Interviewer: The target is a winged helix-turn-helix domain-containing protein from unclassified Parabacteroides, possibly just one domain of it, and the binder is a nanobody.

Target sequence: MLTHEIGSNAGDVYTLLSQKGRLSIRKIGELTYKQESVIFLSLGWLLRENKIKITEQNGELVSEISYTTSDMYY

Starting design: QVQLVESGGGLAKPGGSLRLSCVATGTFFLFFSRGWYRQAPGKDRELVAEINLIGETNYADSVKGRFTISRDDAKNAVYLQMSDLKSEDTAVYYCNIEALVRPSGILELRDYWGQGTRVTVSS

Predicted structure:
């Protein structure tokens, strides 16, 4: 998969998370129709850029947008 | 969290072959990338080869056609088959793995490095 394709897929996943909030890997697959490997590559891209965090909930990996210190507002 | 054990380095003659191995142990969820870097004396560390989660590979131009990276997911390993070795290949070779790990309750990508294995190619 070409690097710009990975970046485009990562953008799709990020947009989905911004719209739906916290989602499991399974649910991301259902909503995007992407293969699991493509989803993991997308999540890796977003993790490297510090745009998401991943936690484990009820035995599942769950992704959500990560708000850094620079994203905080008062 | 993840420890890397490298093996397979040593002395080779020009035109010879070596196979480097790197095995990961510890606690992790998955590897996003696995690769080999090298550093010759007085030079910066450089990428030699890498393989990603879906099996796509990337090679330095200086080793294309001579080196092959491969992986074994059952053994959590990455290999570098080096053929047609040249004196320019003399360096310390380092295994690198980018892994998804949970050091503190949140999953993070972290880079892990082996201790290095020396490859010497001399006539």
């Amino acid at each position: 998969m070409l690097t710009h394709e990975i970046g485009s897929n990562a953008g799709d996943v990020y947009t989905l998370l911004s719209q739906k909030g916290r989602l499991s890997i399974r649910k991301i697959g259902e909503l995007t129709y992407k293969q699991e490997s493509v989803i993991f590559l997308s999540l890796g891209w977003l993790l490297r850029e510090n745009k998401i965090k991943i936690t484990e909930q009820n035995g599942e990996l769950v992704s959500e947008i990560s708000y850094t210190t620079s994203d905080m507002y008062y | 969290q993840v420890q890397l054990v490298e093996s397979g380095g040593g002395l080779a003659k020009p035109g010879g072959s070596l196979r480097l191995s790197c095995v990961a142990t510890g606690t992790f969820f998955l590897f996003f990338s696995r690769g080999w870097y090298r550093q010759a004396p007085g030079k910066d560390r450089e990428l030699v080869a890498e393989i990603n989660l879906i099996g796509e590979t990337n090679y330095a131009d200086s080793v294309k056609g001579r080196f092959t990276i491969s992986r074994d997911d059952a053994k959590n390993a990455v290999y570098l088959q080096m053929s047609d070795l040249k004196s320019e290949d003399t360096a310390v070779y380092y295994c690198n793995i980018e892994a998804l790990v949970r050091p503190s309750g949140i999953l993070e990508l972290r880079d892990y490095w082996g201790q290095g294995t020396r490859v010497t190619v001399s006539s």

How does the nanobody sit?

Designer: Every structure and binding effect here is inferred by computation, not measured. Numbering runs sequentially along each chain, without an antibody scheme.

The binder's F29 in CDR1 rests against target L61, while its L30, F32, L53 and I54, from CDR1 and CDR2, cover the target helix at S37, F40, L41 and G44. Binder E56 reaches target M1. From CDR3, L107 lies along the target's strands, L109 meets the helix, and E98 and R102 form salt bridges with target R48 and E56 respectively.

Interviewer: What happens with the binder replacements F32S and R102G together?

Designer: Predicted affinity decreases. In the baseline, the best design so far, F32 covers target F40 and G44, and R102 pairs with target E56. The candidate cannot be placed reliably, so its contacts are unknown and neither replacement can be singled out.

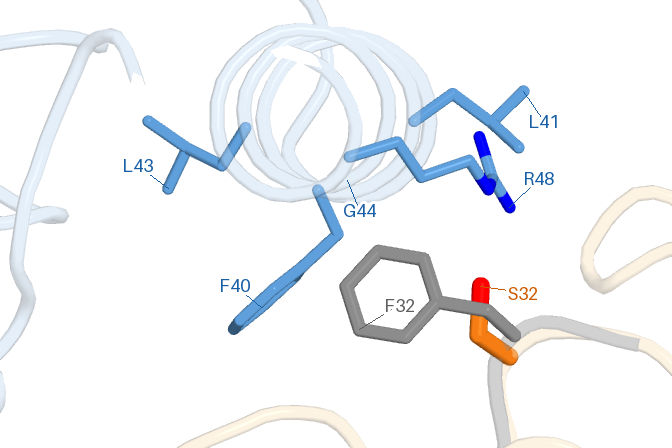
F32S laid onto the earlier pose near target F40 and G44, with the old side chain gray, the new one orange and target residues blue. Here and below, any dashes link polar atoms that lie close in one sampled model; a bond that most other predictions lack is treated as absent in the text.

Interviewer: And L107S with L109Y?

Designer: The pair gives a predicted loss. L107 ordinarily touches target I54, T55 and L61, with a backbone hydrogen bond to that I54, while L109 touches target G44, L47 and R48. With a small polar residue and a bulky ring in their places, no dependable pose emerges.

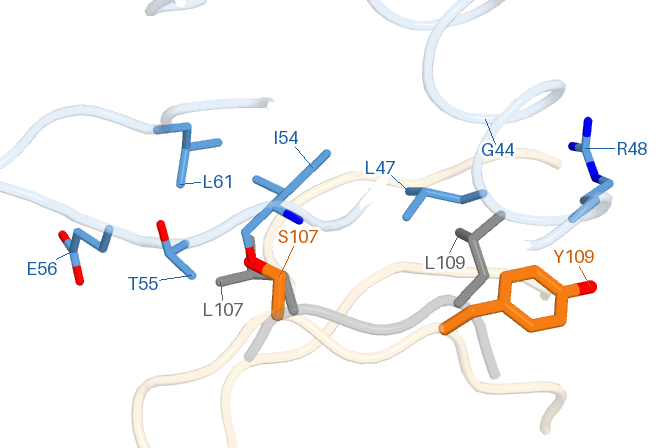
L107S and L109Y laid onto the earlier pose near target L47, R48, I54 and L61.

Interviewer: What about F32T?

Designer: Predicted affinity is essentially unchanged. Threonine gives up the ring's contact with target G44 and only grazes F40 and L41. Binder F29 now reaches F40, perhaps compensating, while L107 leaves target T55 and binder E56 nears the similarly charged target E5. The aromatic ring seems dispensable, though the baseline stays.

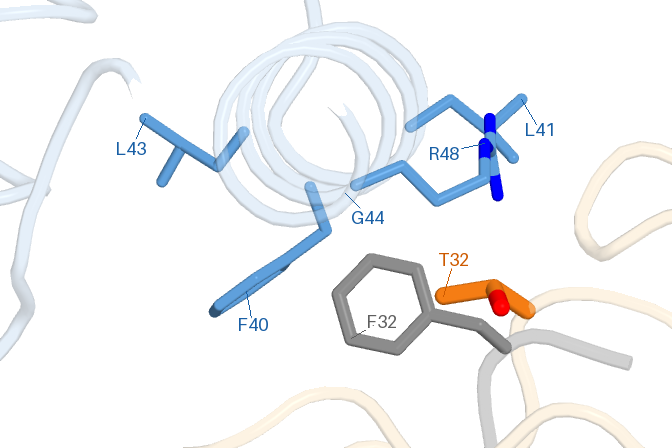
F32T beside target F40, L41 and G44.

Interviewer: How does L109N fare?

Designer: It brings a predicted loss, with no trustworthy pose. Leucine fits against target G44, L47 and R48, whose side chain has a greasy stem. Asparagine is similar in size but polar, which suggests this spot favors a nonpolar surface.

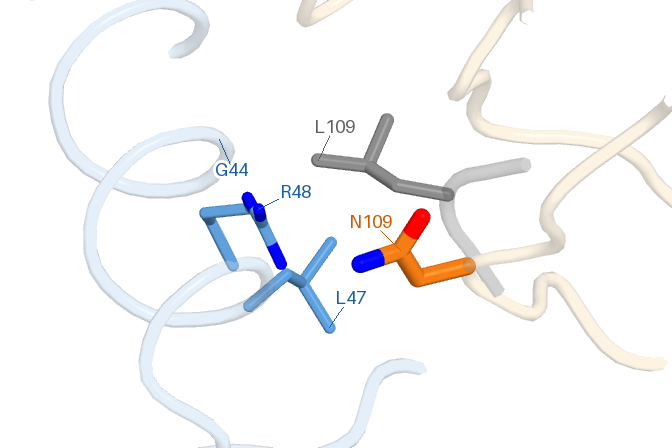
L109N beside target G44, L47 and R48.

Interviewer: What does L107W do?

Designer: Predicted affinity falls, and the binder's placement becomes uncertain. Tryptophan is still hydrophobic, but it may be too large to nestle against target I54 and L61 while preserving leucine's backbone hydrogen bond.

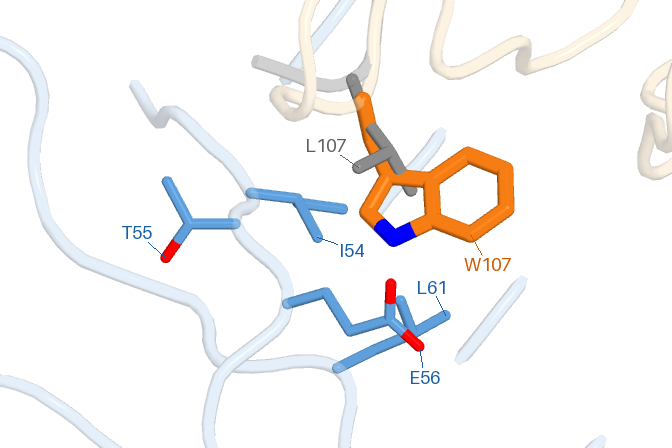
L107W laid onto the earlier pose near target I54, T55 and L61.

Interviewer: And L53Y, in CDR2?

Designer: This candidate shows a predicted loss. L53 sits against target F40 and L41, a nonpolar stretch of helix. Tyrosine's longer ring and hydroxyl may fit poorly there, though its pose is too doubtful to tell.

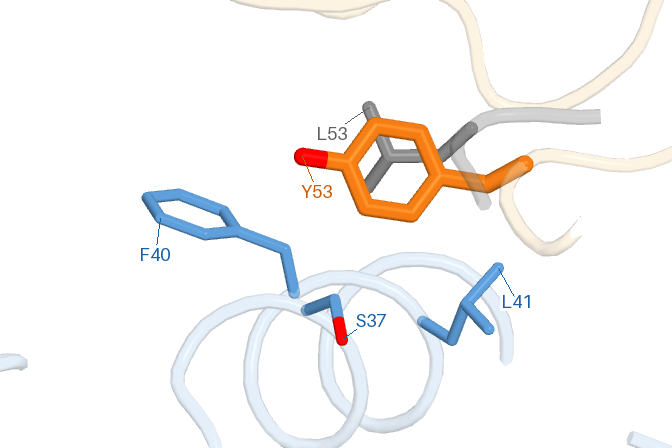
L53Y beside target S37, F40 and L41.

Interviewer: What about L109H?

Designer: Predicted affinity decreases, and no reliable arrangement replaces leucine's contacts with target G44, L47 and R48. Histidine differs from asparagine in shape, but both are polar, which supports the idea that this site prefers a hydrocarbon side chain.

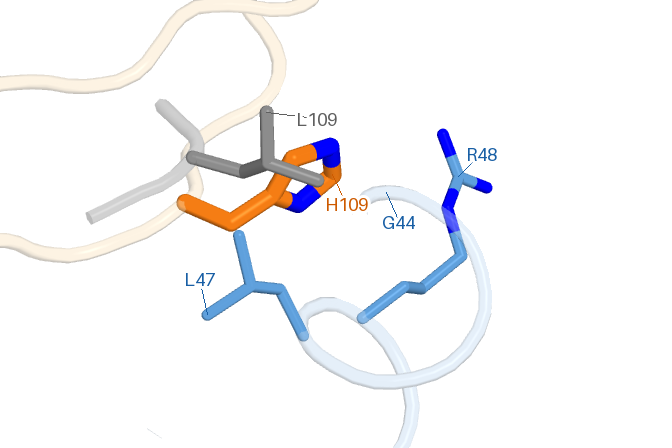
L109H beside target G44, L47 and R48.

Interviewer: Suppose L107Y is combined with L109V?

Designer: The result is a predicted loss, without a credible pose. Tyrosine adds bulk where L107 meets the target's strands, and valine shortens the reach toward target L47 and R48. Either or both could be responsible.

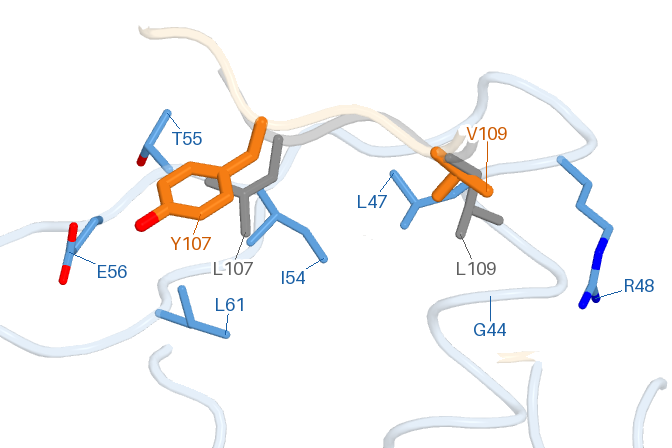
L107Y and L109V laid onto the earlier pose near target L47, R48, I54 and L61.

Interviewer: What happens with R102N?

Designer: It gives a predicted gain and becomes the baseline. Arginine's salt bridge with target E56 disappears, and asparagine only brushes that residue. The contacts don't explain the gain, but they show that a modelled salt bridge is not always worth keeping.

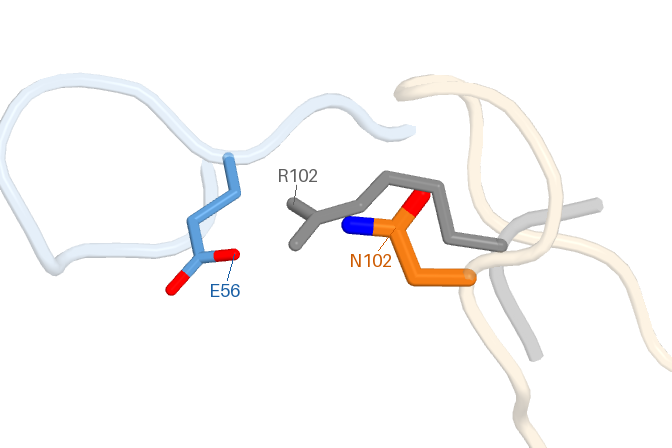
R102N beside target E56.

Interviewer: And the binder's own E56, with E56I?

Designer: Predicted affinity drops. Glutamate touches target M1 and hydrogen-bonds to its backbone. Isoleucine keeps the touch but cannot make that side-chain bond, which plausibly accounts for the loss in this pose.

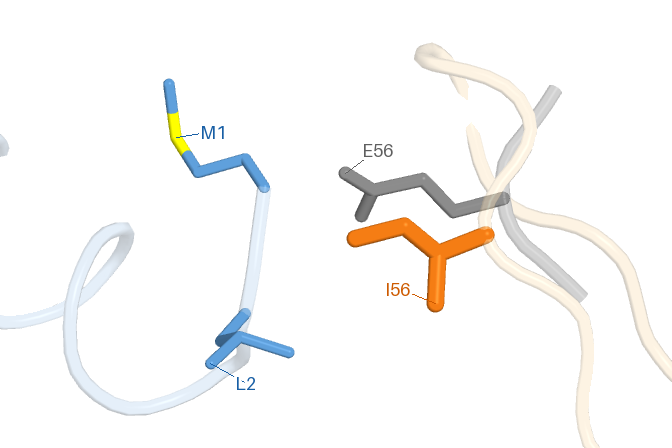
Binder E56I beside target M1 and L2.

Interviewer: How about F29R?

Designer: That is a predicted loss. In this baseline, F29 lies against target E56 and L61. Arginine retains those contacts, adding a salt bridge to that E56 and a hydrogen bond to the backbone of target G59, while binder L53 gains contact with target F40. Perhaps exposed polar bonds cannot make up for removing a hydrophobic ring from L61.

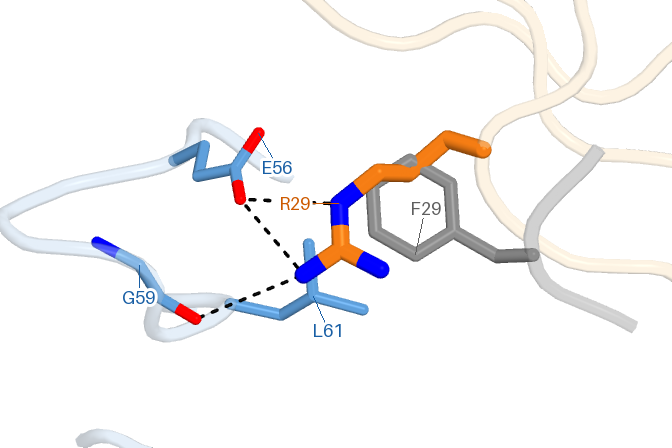
F29R beside target E56, G59 and L61.

Interviewer: What does F32L do?

Designer: Predicted affinity increases greatly, and this candidate becomes the baseline. Phenylalanine touches target F40 and G44, whereas leucine settles against F40 and L41. Binder F29 and L100 also reach F40, and binder N52 reaches L41, although L107 loses target T55. Leucine may be compact enough to let its neighbors close in while filling space that threonine leaves open.

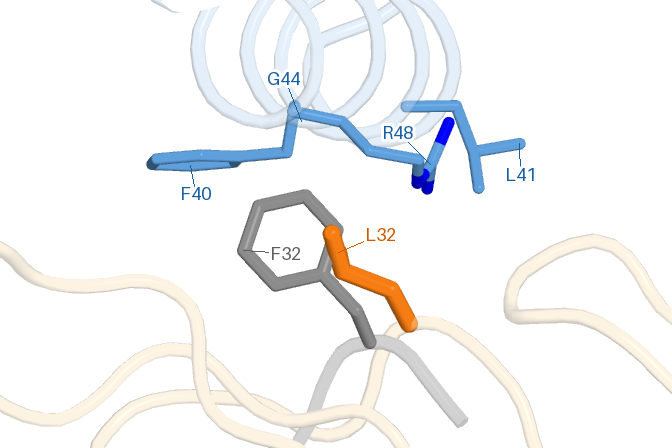
F32L beside target F40, L41, G44 and R48.

Interviewer: And G105R with I106E, in CDR3?

Designer: Together they give a predicted gain, and both carry forward. R105 keeps glycine's backbone hydrogen bond with target E56 and adds a salt bridge to it. E106 rests against target T55, where isoleucine only skims I54 and T55. Both plausibly secure the loop along the strand, but their contributions can't be separated.

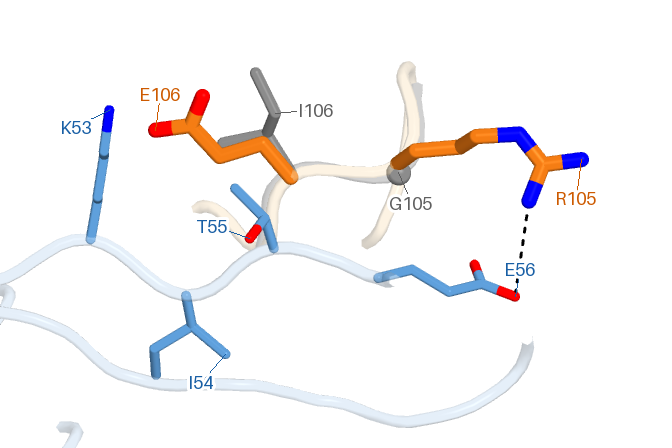
G105R and I106E beside target K53, I54, T55 and E56.

Interviewer: What about L107E with L109T?

Designer: The predicted loss is large, and the pose can no longer be trusted. L107 in the baseline touches target I54 and L61, and L109 touches L47 and R48. Putting a charge and a short polar side chain there probably strips away much of CDR3's hydrophobic contact.

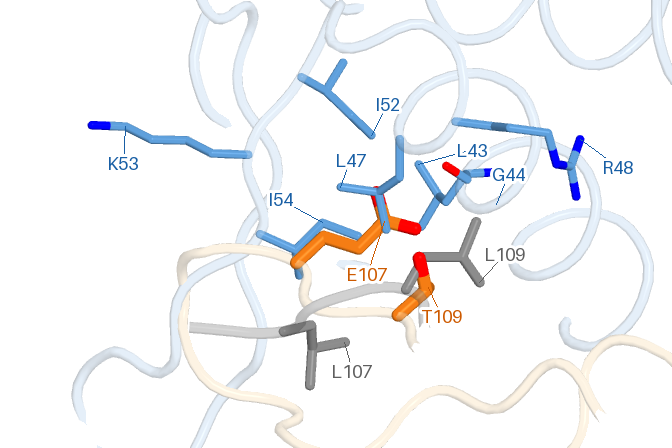
L107E and L109T laid onto the earlier pose near target L47, R48 and I54.

Interviewer: How do L53I and L109R fare?

Designer: Predicted affinity decreases sharply. I53 keeps leucine's contacts with target S37 and L41. R109 still touches target R48 but loses L47 and brings positive charges together. Binder L32 also loses target F40, and binder E56 loses L2. Repulsion is the likelier cause, though L53I may contribute.

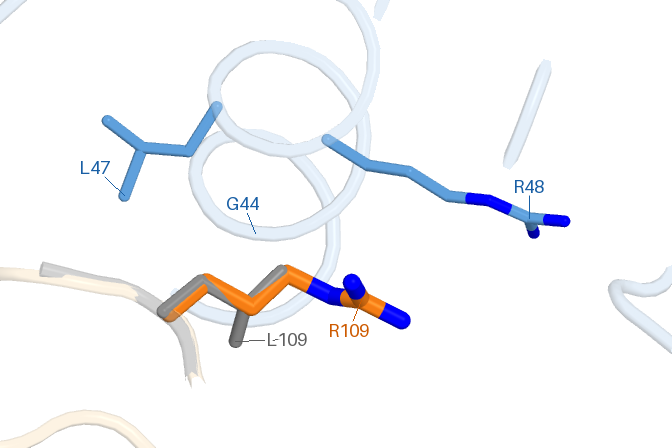
L109R beside target G44, L47 and R48.

Interviewer: And the binder replacements I54R and R105N?

Designer: Predicted affinity holds about level, so the baseline stays. R54 keeps isoleucine's contacts with target S37 and L41, adds M1 and V38, and hydrogen-bonds to Q35 and S37. N105 retains the backbone bond with target E56 but loses the salt bridge. Binder E56 trades contact with target L2 for a hydrogen bond to M1's backbone. These changes may cancel, or each may matter little.

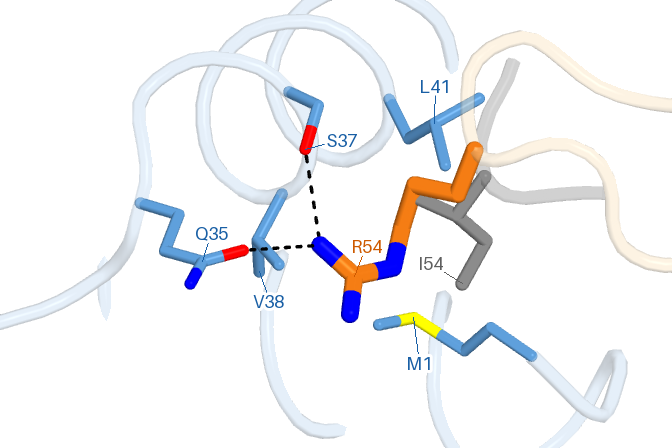
Binder I54R beside target M1, Q35, S37, V38 and L41.

Interviewer: What about E56M on the binder?

Designer: There is no appreciable predicted change, and it is not kept. Glutamate here touches target L2, while methionine touches M1 and L2. Unlike the baseline for E56I, this one has no hydrogen bond to M1 to lose, which may explain the tolerance.

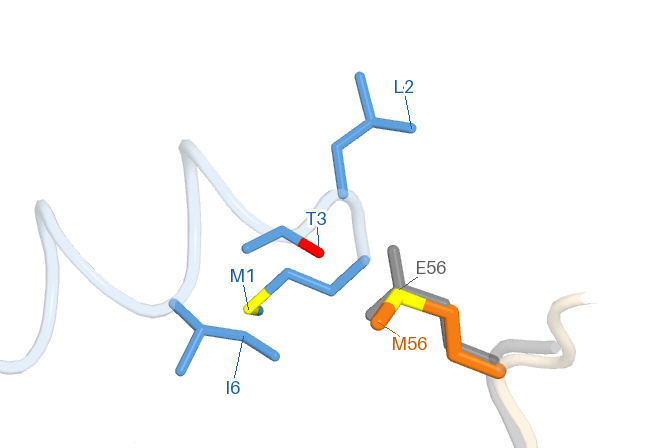
Binder E56M beside target M1, L2, T3 and I6.

Interviewer: Which design is best overall?

Designer: The one carrying F32L, R102N, G105R and I106E. It shows a large predicted gain over the start, with a confidently modelled interface in which N102 now hydrogen-bonds to target E56.

Final design: QVQLVESGGGLAKPGGSLRLSCVATGTFFLFLSRGWYRQAPGKDRELVAEINLIGETNYADSVKGRFTISRDDAKNAVYLQMSDLKSEDTAVYYCNIEALVNPSRELELRDYWGQGTRVTVSS

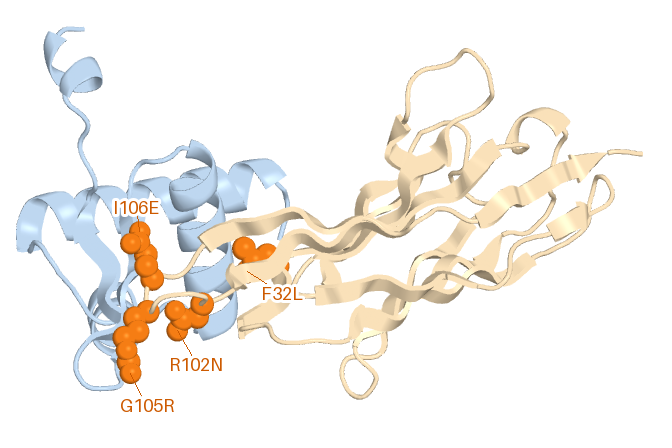
The whole final complex, with the target pale blue, the binder pale orange and side chains that differ from the start as orange spheres.

Interviewer: So what does this target want from a binder?

Designer: The predictions favor close-fitting hydrophobic cover over target F40 and L41. Leucine is the best residue tried at binder position 32, supported by F29, L30, L53, I54 and L100. They also favor keeping binder L107 against target I54 and L61, and L109 against L47 and R48, since every candidate altering either leucine has lower predicted affinity.

Around that core, they favor backbone pairing with the target strand at I54 and E56, asparagine at binder 102, and R105 together with E106. Binder E98 keeps its salt bridge to target R48, though it is never varied alone or otherwise. Binder 56 looks more tolerant where it has no hydrogen bond to lose.

They disfavor large rings at binder 53 and 107, polar residues at 109, arginine at 29, and probably positive charge facing target R48. On this surface, a snug nonpolar fit appears to count for more than extra salt bridges.